# Substitutions in a nanobody against a cyanobacterial nucleotidyltransferase domain

The surface this nanobody covers is mostly helical, with adjoining strand and loop residues, and mixes aromatic and aliphatic side chains with charged ones. It belongs to a nucleotidyltransferase domain-containing protein from Cyanophyceae. All structures and binding effects described here are computed, and none has been measured.

Target sequence: MLKNIKLPMVEIAQFCQRWNLTEFALFGSVLRDDFCSDSSDIDVMIQFHPDAYAAFKGLDYFGALDQMEAELKSLFARDVDIIVRSSIEKSPNYLRRREILSTAKVIYDSSGSSRSV

Starting nanobody: DVQLVESGGGVVQPGGSLRLSCVASGYTVSDWITGWYRQAPGKEREKVAHIDPDGGTHYADSAKGRFTISRDESKNTVYLQMNSLRPEDTAAYYCRALEVEYFQSYWGQGTLVTVSS

The predicted pose of the binder on its target:
Amino acid sequence: MLKNIKLPMVEIAQFCQRWNLTEFALFGSVLRDDFCSDSSDIDVMIQFHPDAYAAFKGLDYFGALDQMEAELKSLFARDVDIIVRSSIEKSPNYLRRREILSTAKVIYDSSGSSRSV
Amino acid sequence: DVQLVESGGGVVQPGGSLRLSCVASGYTVSDWITGWYRQAPGKEREKVAHIDPDGGTHYADSAKGRFTISRDESKNTVYLQMNSLRPEDTAAYYCRALEVEYFQSYWGQGTLVTVSS
Repeated sequence: MLKNIKLPMVEIAQFCQRWNLTEFALFGSVLRDDFCSDSSDIDVMIQFHPDAYAAFKGLDYFGALDQMEAELKSLFARDVDIIVRSSIEKSPNYLRRREILSTAKVIYDSSGSSRSV
Repeated sequence: DVQLVESGGGVVQPGGSLRLSCVASGYTVSDWITGWYRQAPGKEREKVAHIDPDGGTHYADSAKGRFTISRDESKNTVYLQMNSLRPEDTAAYYCRALEVEYFQSYWGQGTLVTVSS
């Protein structure tokens, strides 16, 4: 349960199924007291299923990204910044990697349960 | 770390030309997709052009025939040549890179283009 936003859990699950995601997590200011409800972006970390390209439906890669961002903007009524877990895990920026991975709150995974990772 | 630094923006008269540069570090421009987006005041951000790892180029309808995306691998730089500029091209122009393997994107900070008499 997050204090800063009410989560549209059904719509998030539908989004993850449409885009073949194995994980959807929040991180950053949305989890903290410094979140500005009228101006802050939502930071999201996702993970793709290995077969995720089948979900792109004829879009190029930037087209798929633009569509995902537009759908999340509609769901959260604000801009959403997307990062990918596997990309962060390989990042040489140790401090950012550790901070994100240790504080992110998983709100959807492929088993349909929430967990902290 | 991936960084994208845009330059080449400025004020130009209608019909004029500008060349934008995006100097990339942290990846090789021939390995990822790199593109240009723009955002005019009060409008949503839109893709203008991108160049694929194999050198294929793609353009939004508003850019076709007037803009050319290219890259110089020796300088790890992607360019946007903008000709026949119109007042509606006035916007902040952003470089965006996409790491295809992990579907992770990165943004530059932008460069301003103003087309006015």

Numbering runs sequentially along each chain and follows no antibody scheme. Every substitution is in the nanobody, and each design is compared with the reference, the best design up to that point.

1. The first design changes E to K at position 99 in CDR3, where the glutamate hydrogen-bonds to target S87 and forms a salt bridge with target K90. Predicted affinity is much lower, and the starting design remains the reference. No reliable binding pose emerges, plausibly because the charge reversal turns attraction to K90 into repulsion.

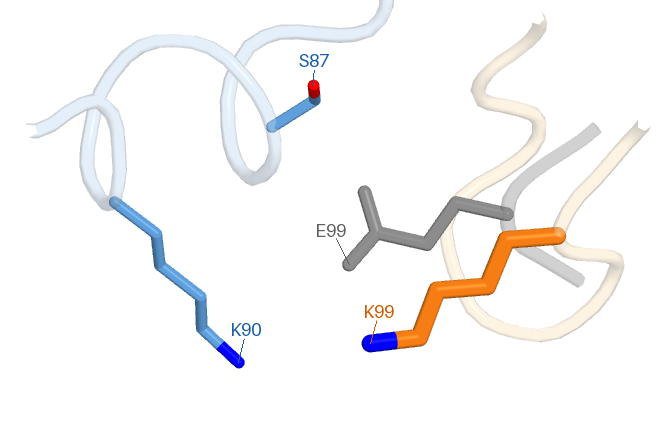
E to K at position 99 near target S87 and K90, with the old side chain gray, the new one orange and target residues blue. Dashes in these pictures mark polar contacts in a single prediction; the text goes by what most predictions agree on, which may be fewer bonds.

2. Two CDR3 substitutions come together: R to K at position 96 and F to Q at position 103. The arginine packs against target F62 and L65 and pairs with D66 and E69, while the phenylalanine contacts target F48, F56, Y61 and L65. The combination is predicted to be severely damaging and is discarded. The complex is too uncertain to read. Lysine may bridge the acids poorly, or glutamine may be too polar for its hydrophobic surroundings, but the effects cannot be separated.

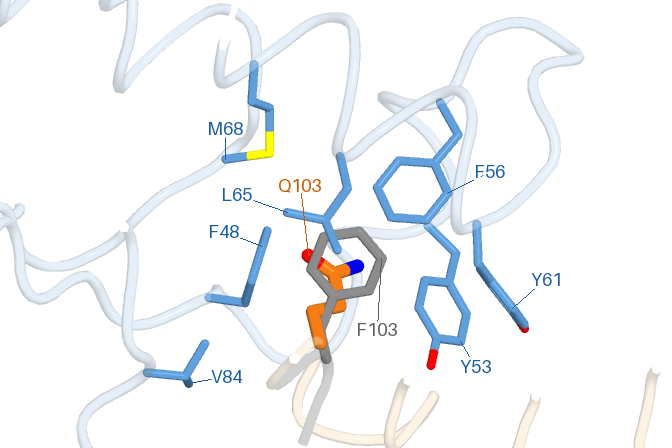
F to Q at position 103, overlaid on the reference pose, with target F48, F56, Y61 and L65.

3. Next is Y to L at position 106, replacing a CDR3 tyrosine that hydrogen-bonds to target S87. This is computed to be highly unfavorable and is not kept. The nanobody finds no convincing placement, perhaps because leucine has neither the reach nor the hydroxyl to make that bond.

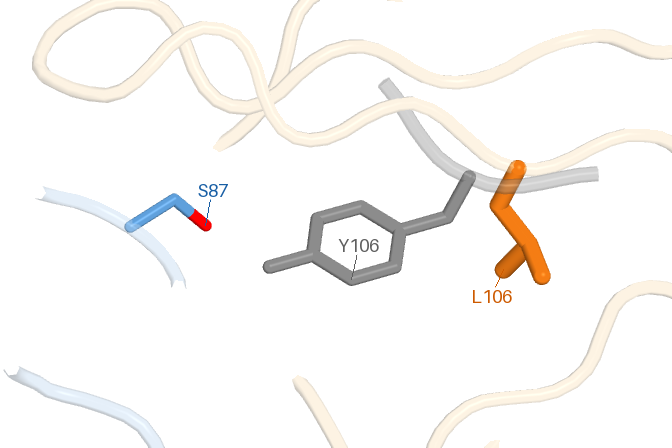
Y to L at position 106 beside target S87.

4. F to L at position 103 alters the side chain lying against target F48, F56, Y61 and L65. Predicted affinity is higher, and this design becomes the reference. Leucine retains F48, F56 and Y61 but gives up L65. A smaller, still hydrophobic residue may settle more comfortably among these rings.

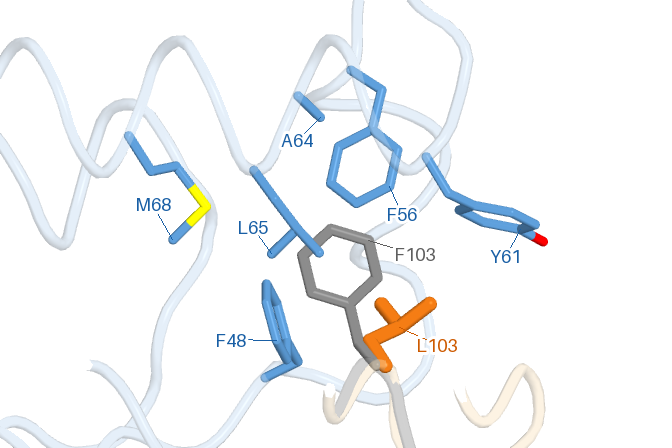
F to L at position 103 among target F48, F56, Y61 and L65.

5. With S to Y at position 105, the substitution falls on a CDR3 serine that only grazes target L65. It is predicted to be very damaging, so the reference stands. There is no dependable pose to inspect, but a large ring probably finds too little room here.

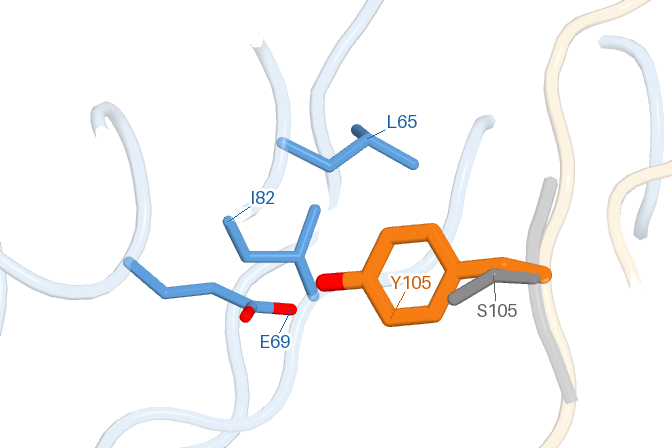
S to Y at position 105, overlaid on the reference pose, with target L65, E69 and I82.

6. R to L at position 96 replaces the arginine that rests on target F62 and L65 and forms salt bridges with D66 and E69. Predicted affinity is far lower, and arginine stays. The binding mode becomes uncertain. Leucine could supply hydrophobic packing, but would leave those acids without their partner.

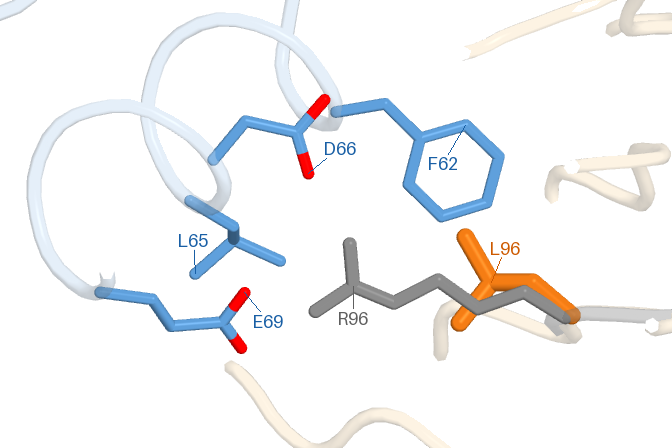
R to L at position 96, overlaid on the reference pose, with target F62, L65, D66 and E69.

7. This design combines L to K at position 98 with S to N at position 105. The CDR3 leucine packs against target Y61 and F62, and the serine brushes L65. Together they are computed to be strongly unfavorable, and neither is retained. No clear pose results. Burying a charge against aromatic rings could be costly, though asparagine might also crowd its site.

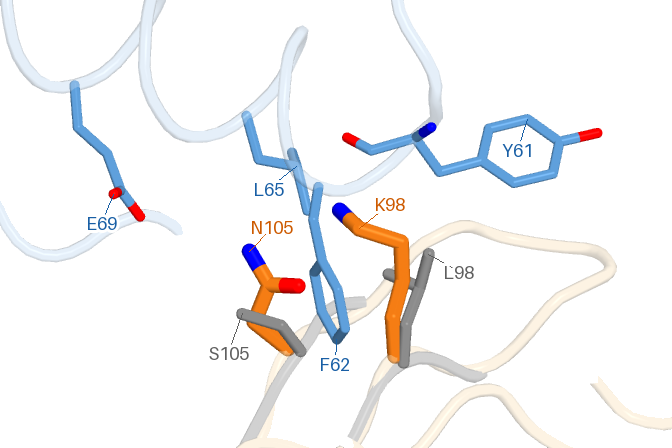
L to K at position 98 and S to N at position 105, overlaid on the reference pose, with target Y61, F62, L65 and E69.

8. In CDR1, T to E at position 34 changes a residue in marginal contact with target F62. The substitution is predicted to be tolerated, with essentially no change in affinity, and the reference is unchanged. Glutamate is just as peripheral, which probably explains the indifference, although nanobody V100 loses its packing on target Y61.

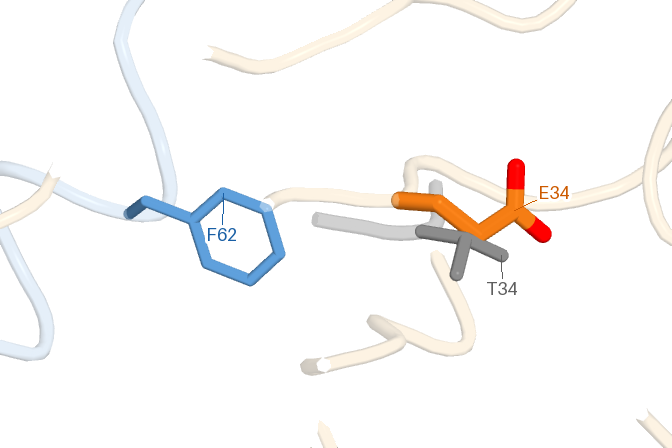
T to E at position 34 near target F62.

9. L to I at position 98 is paired with Y to F at position 102, both in CDR3. The leucine touches target Y61 and F62, and the tyrosine lies against target S86, S87 and K90. The pair is predicted to be advantageous and gives the new reference. Isoleucine keeps the old contacts and adds L65. Phenylalanine preserves the tyrosine's packing, and its backbone hydrogen-bonds to target Y53, while nanobody V100 loses contact with Y61. The loop may seat better, but neither substitution can be credited alone.

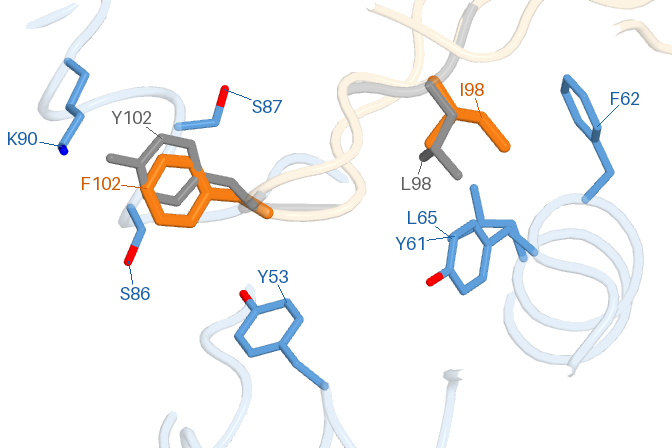
L to I at position 98 and Y to F at position 102, with target Y53, Y61, F62, L65, S86, S87 and K90.

10. D to L at position 52 concerns a CDR2 aspartate with no persistent target contact. Predicted affinity is lower, and the aspartate is kept. Leucine makes no lasting contact either, but the backbone bond from nanobody F102 to target Y53 disappears. The effect may be indirect, through the shape of the loops.

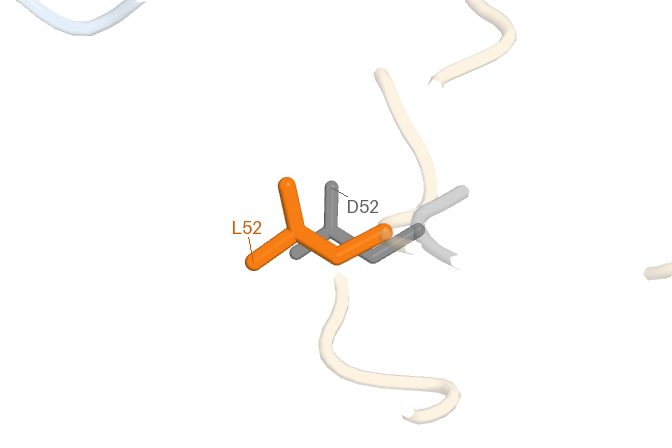
D to L at position 52, with no target residue close enough to be drawn.

11. At the edge of CDR1, G to L at position 35 adds a side chain where glycine just reaches target F62. This is computed to be very unfavorable and is dropped. The pose is unresolved; I suspect leucine fills space needed by F62 or by neighboring nanobody residues.

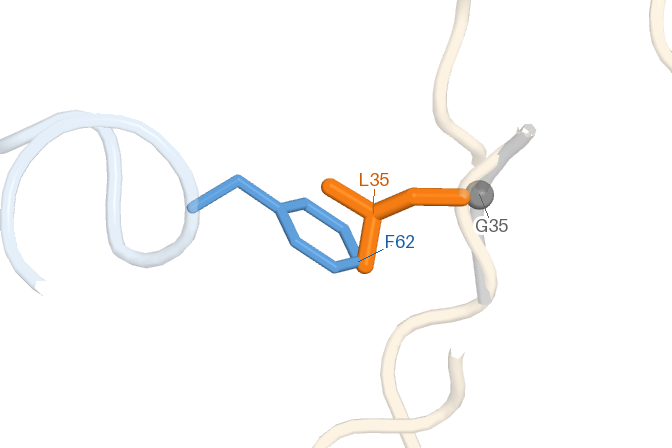
G to L at position 35, overlaid on the reference pose, with target F62.

12. Q to E at position 104 changes a CDR3 glutamine that packs against target I83 and S87 and hydrogen-bonds to the backbone of V84. Predicted affinity is sharply lower, leaving the reference in place. No trustworthy complex forms. Glutamate has nearly the same shape, so the likely trouble is its charge or the loss of the amide's hydrogen-bond donor.

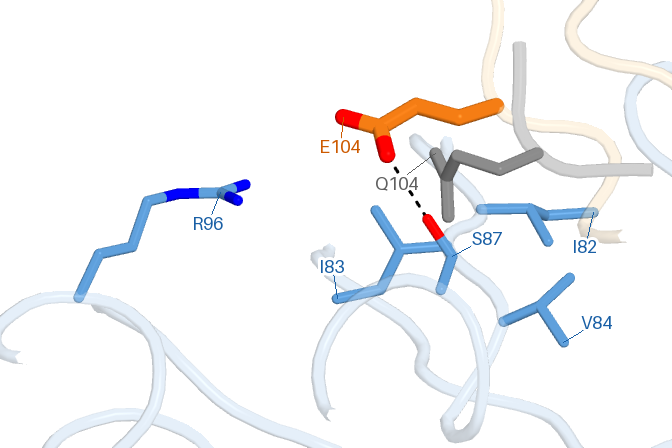
Q to E at position 104 beside target I83, V84 and S87.

13. I to M at position 98 exchanges the residue contacting target Y61, F62 and L65. The change is predicted to be heavily damaging, and isoleucine remains. Methionine touches the same residues, while nanobody F102 loses its backbone bond to target Y53. These contacts hardly explain so large an effect; a flexible, unbranched chain may brace the loop less well.

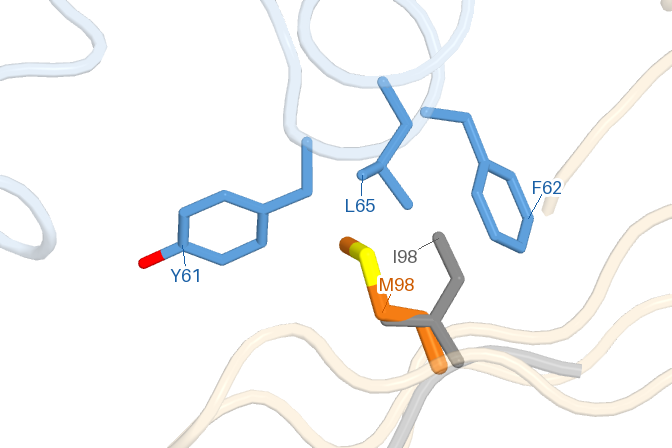
I to M at position 98 against target Y61, F62 and L65.

14. Q to F at position 104 puts a ring where glutamine meets target I83, S87 and the V84 backbone. The computed effect is strongly unfavorable, and the design is set aside. Its pose is indeterminate. Phenylalanine cannot make the side-chain hydrogen bond and may be too bulky beside the strand.

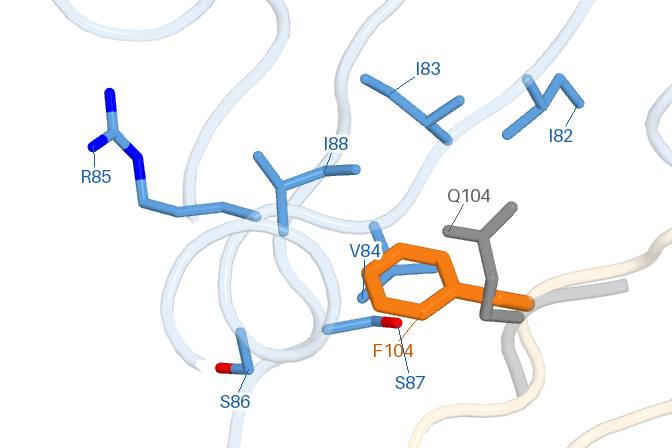
Q to F at position 104, overlaid on the reference pose, with target I83, V84, S86 and S87.

15. Q to R at position 104 offers a longer, basic residue to the same contacts with target I83, V84 and S87. Predicted affinity is far lower, so glutamine stays. No credible pose is found. Since arginine can donate hydrogen bonds, the results here together suggest a need for glutamine's size and neutrality as well.

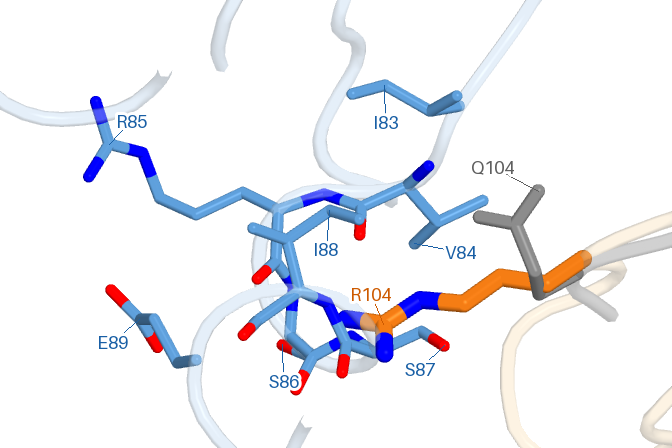
Q to R at position 104, overlaid on the reference pose, with target I83, V84, S87 and E89.

16. R to L at position 96 is now made in the current reference, replacing the arginine that contacts target F62, L65, D66 and E69. Once again it is predicted to be severely damaging and is not adopted. The pose is undefined, suggesting that the revised CDR3 still depends on the salt bridges.

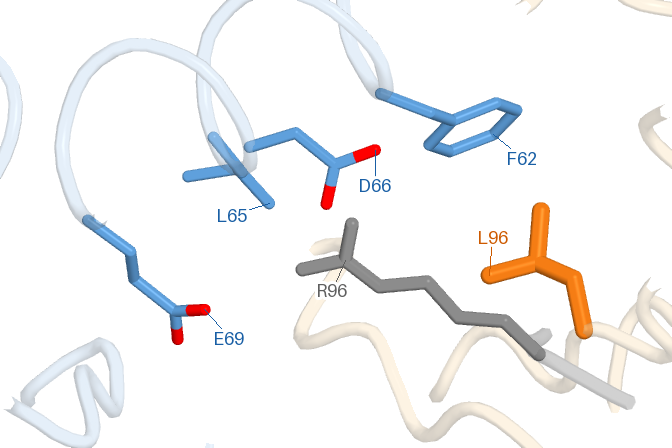
R to L at position 96 with target F62, L65, D66 and E69.

17. I to P at position 33 changes a CDR1 residue packed against target Y61 and F62. It is computed to be favorable and becomes the reference. Proline keeps F62 but loses Y61, so the contacts at this position do not explain the gain. Its ring may hold CDR1 in a suitable conformation.

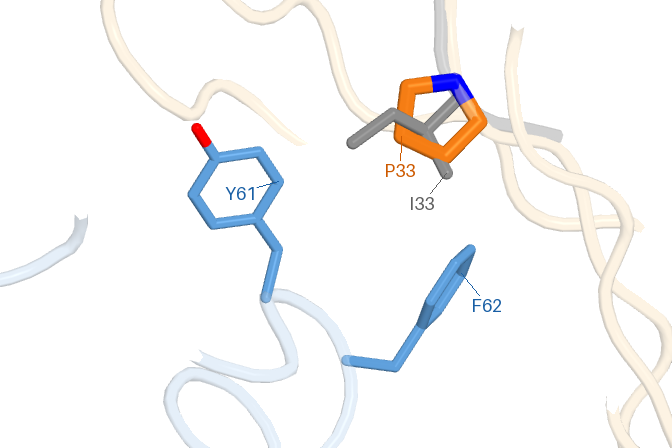
I to P at position 33 beside target Y61 and F62.

The best design overall is design 17, carrying P33, I98, F102 and L103. Its predicted affinity is much higher than that of the starting nanobody, and its interface is confidently modelled.

Final nanobody: DVQLVESGGGVVQPGGSLRLSCVASGYTVSDWPTGWYRQAPGKEREKVAHIDPDGGTHYADSAKGRFTISRDESKNTVYLQMNSLRPEDTAAYYCRAIEVEFLQSYWGQGTLVTVSS

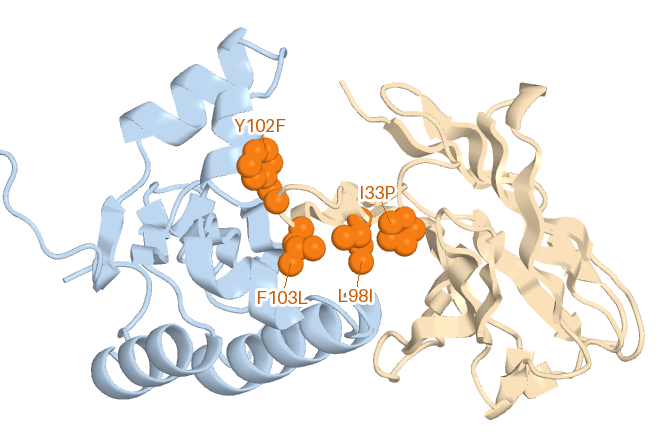
The final complex, with the target pale blue, the nanobody pale orange and side chains that differ from the start as orange spheres.

For this target, the predictions favor compact hydrophobic side chains against the aromatic patch. Nanobody L103 meets target F48, Y53, F56 and Y61, I98 covers Y61, F62 and L65, and P33 rests on F62. Nanobody F102 packs against target S86, S87 and K90 without needing a hydroxyl. Its backbone bond to Y53 is absent from the final model, so that bond seems dispensable.

Around this core, the predictions favor specific polar partners: arginine at nanobody position 96 for target D66 and E69, glutamine at 104 for the V84 backbone, and tyrosine at 106 for S87. Acidic residues suit the neighborhood of target K90, which pairs with nanobody E101 in place of E99 in the final model. Framework residues Y37, K47 and E44 also engage target D66, D60 and K73, respectively, though none was varied.

The changes predicted to be worth avoiding are a positive charge at nanobody position 99, bulk at 35 or 105, methionine at 98, leucine at 52, 96 or 106, and a charged or aromatic replacement for Q104.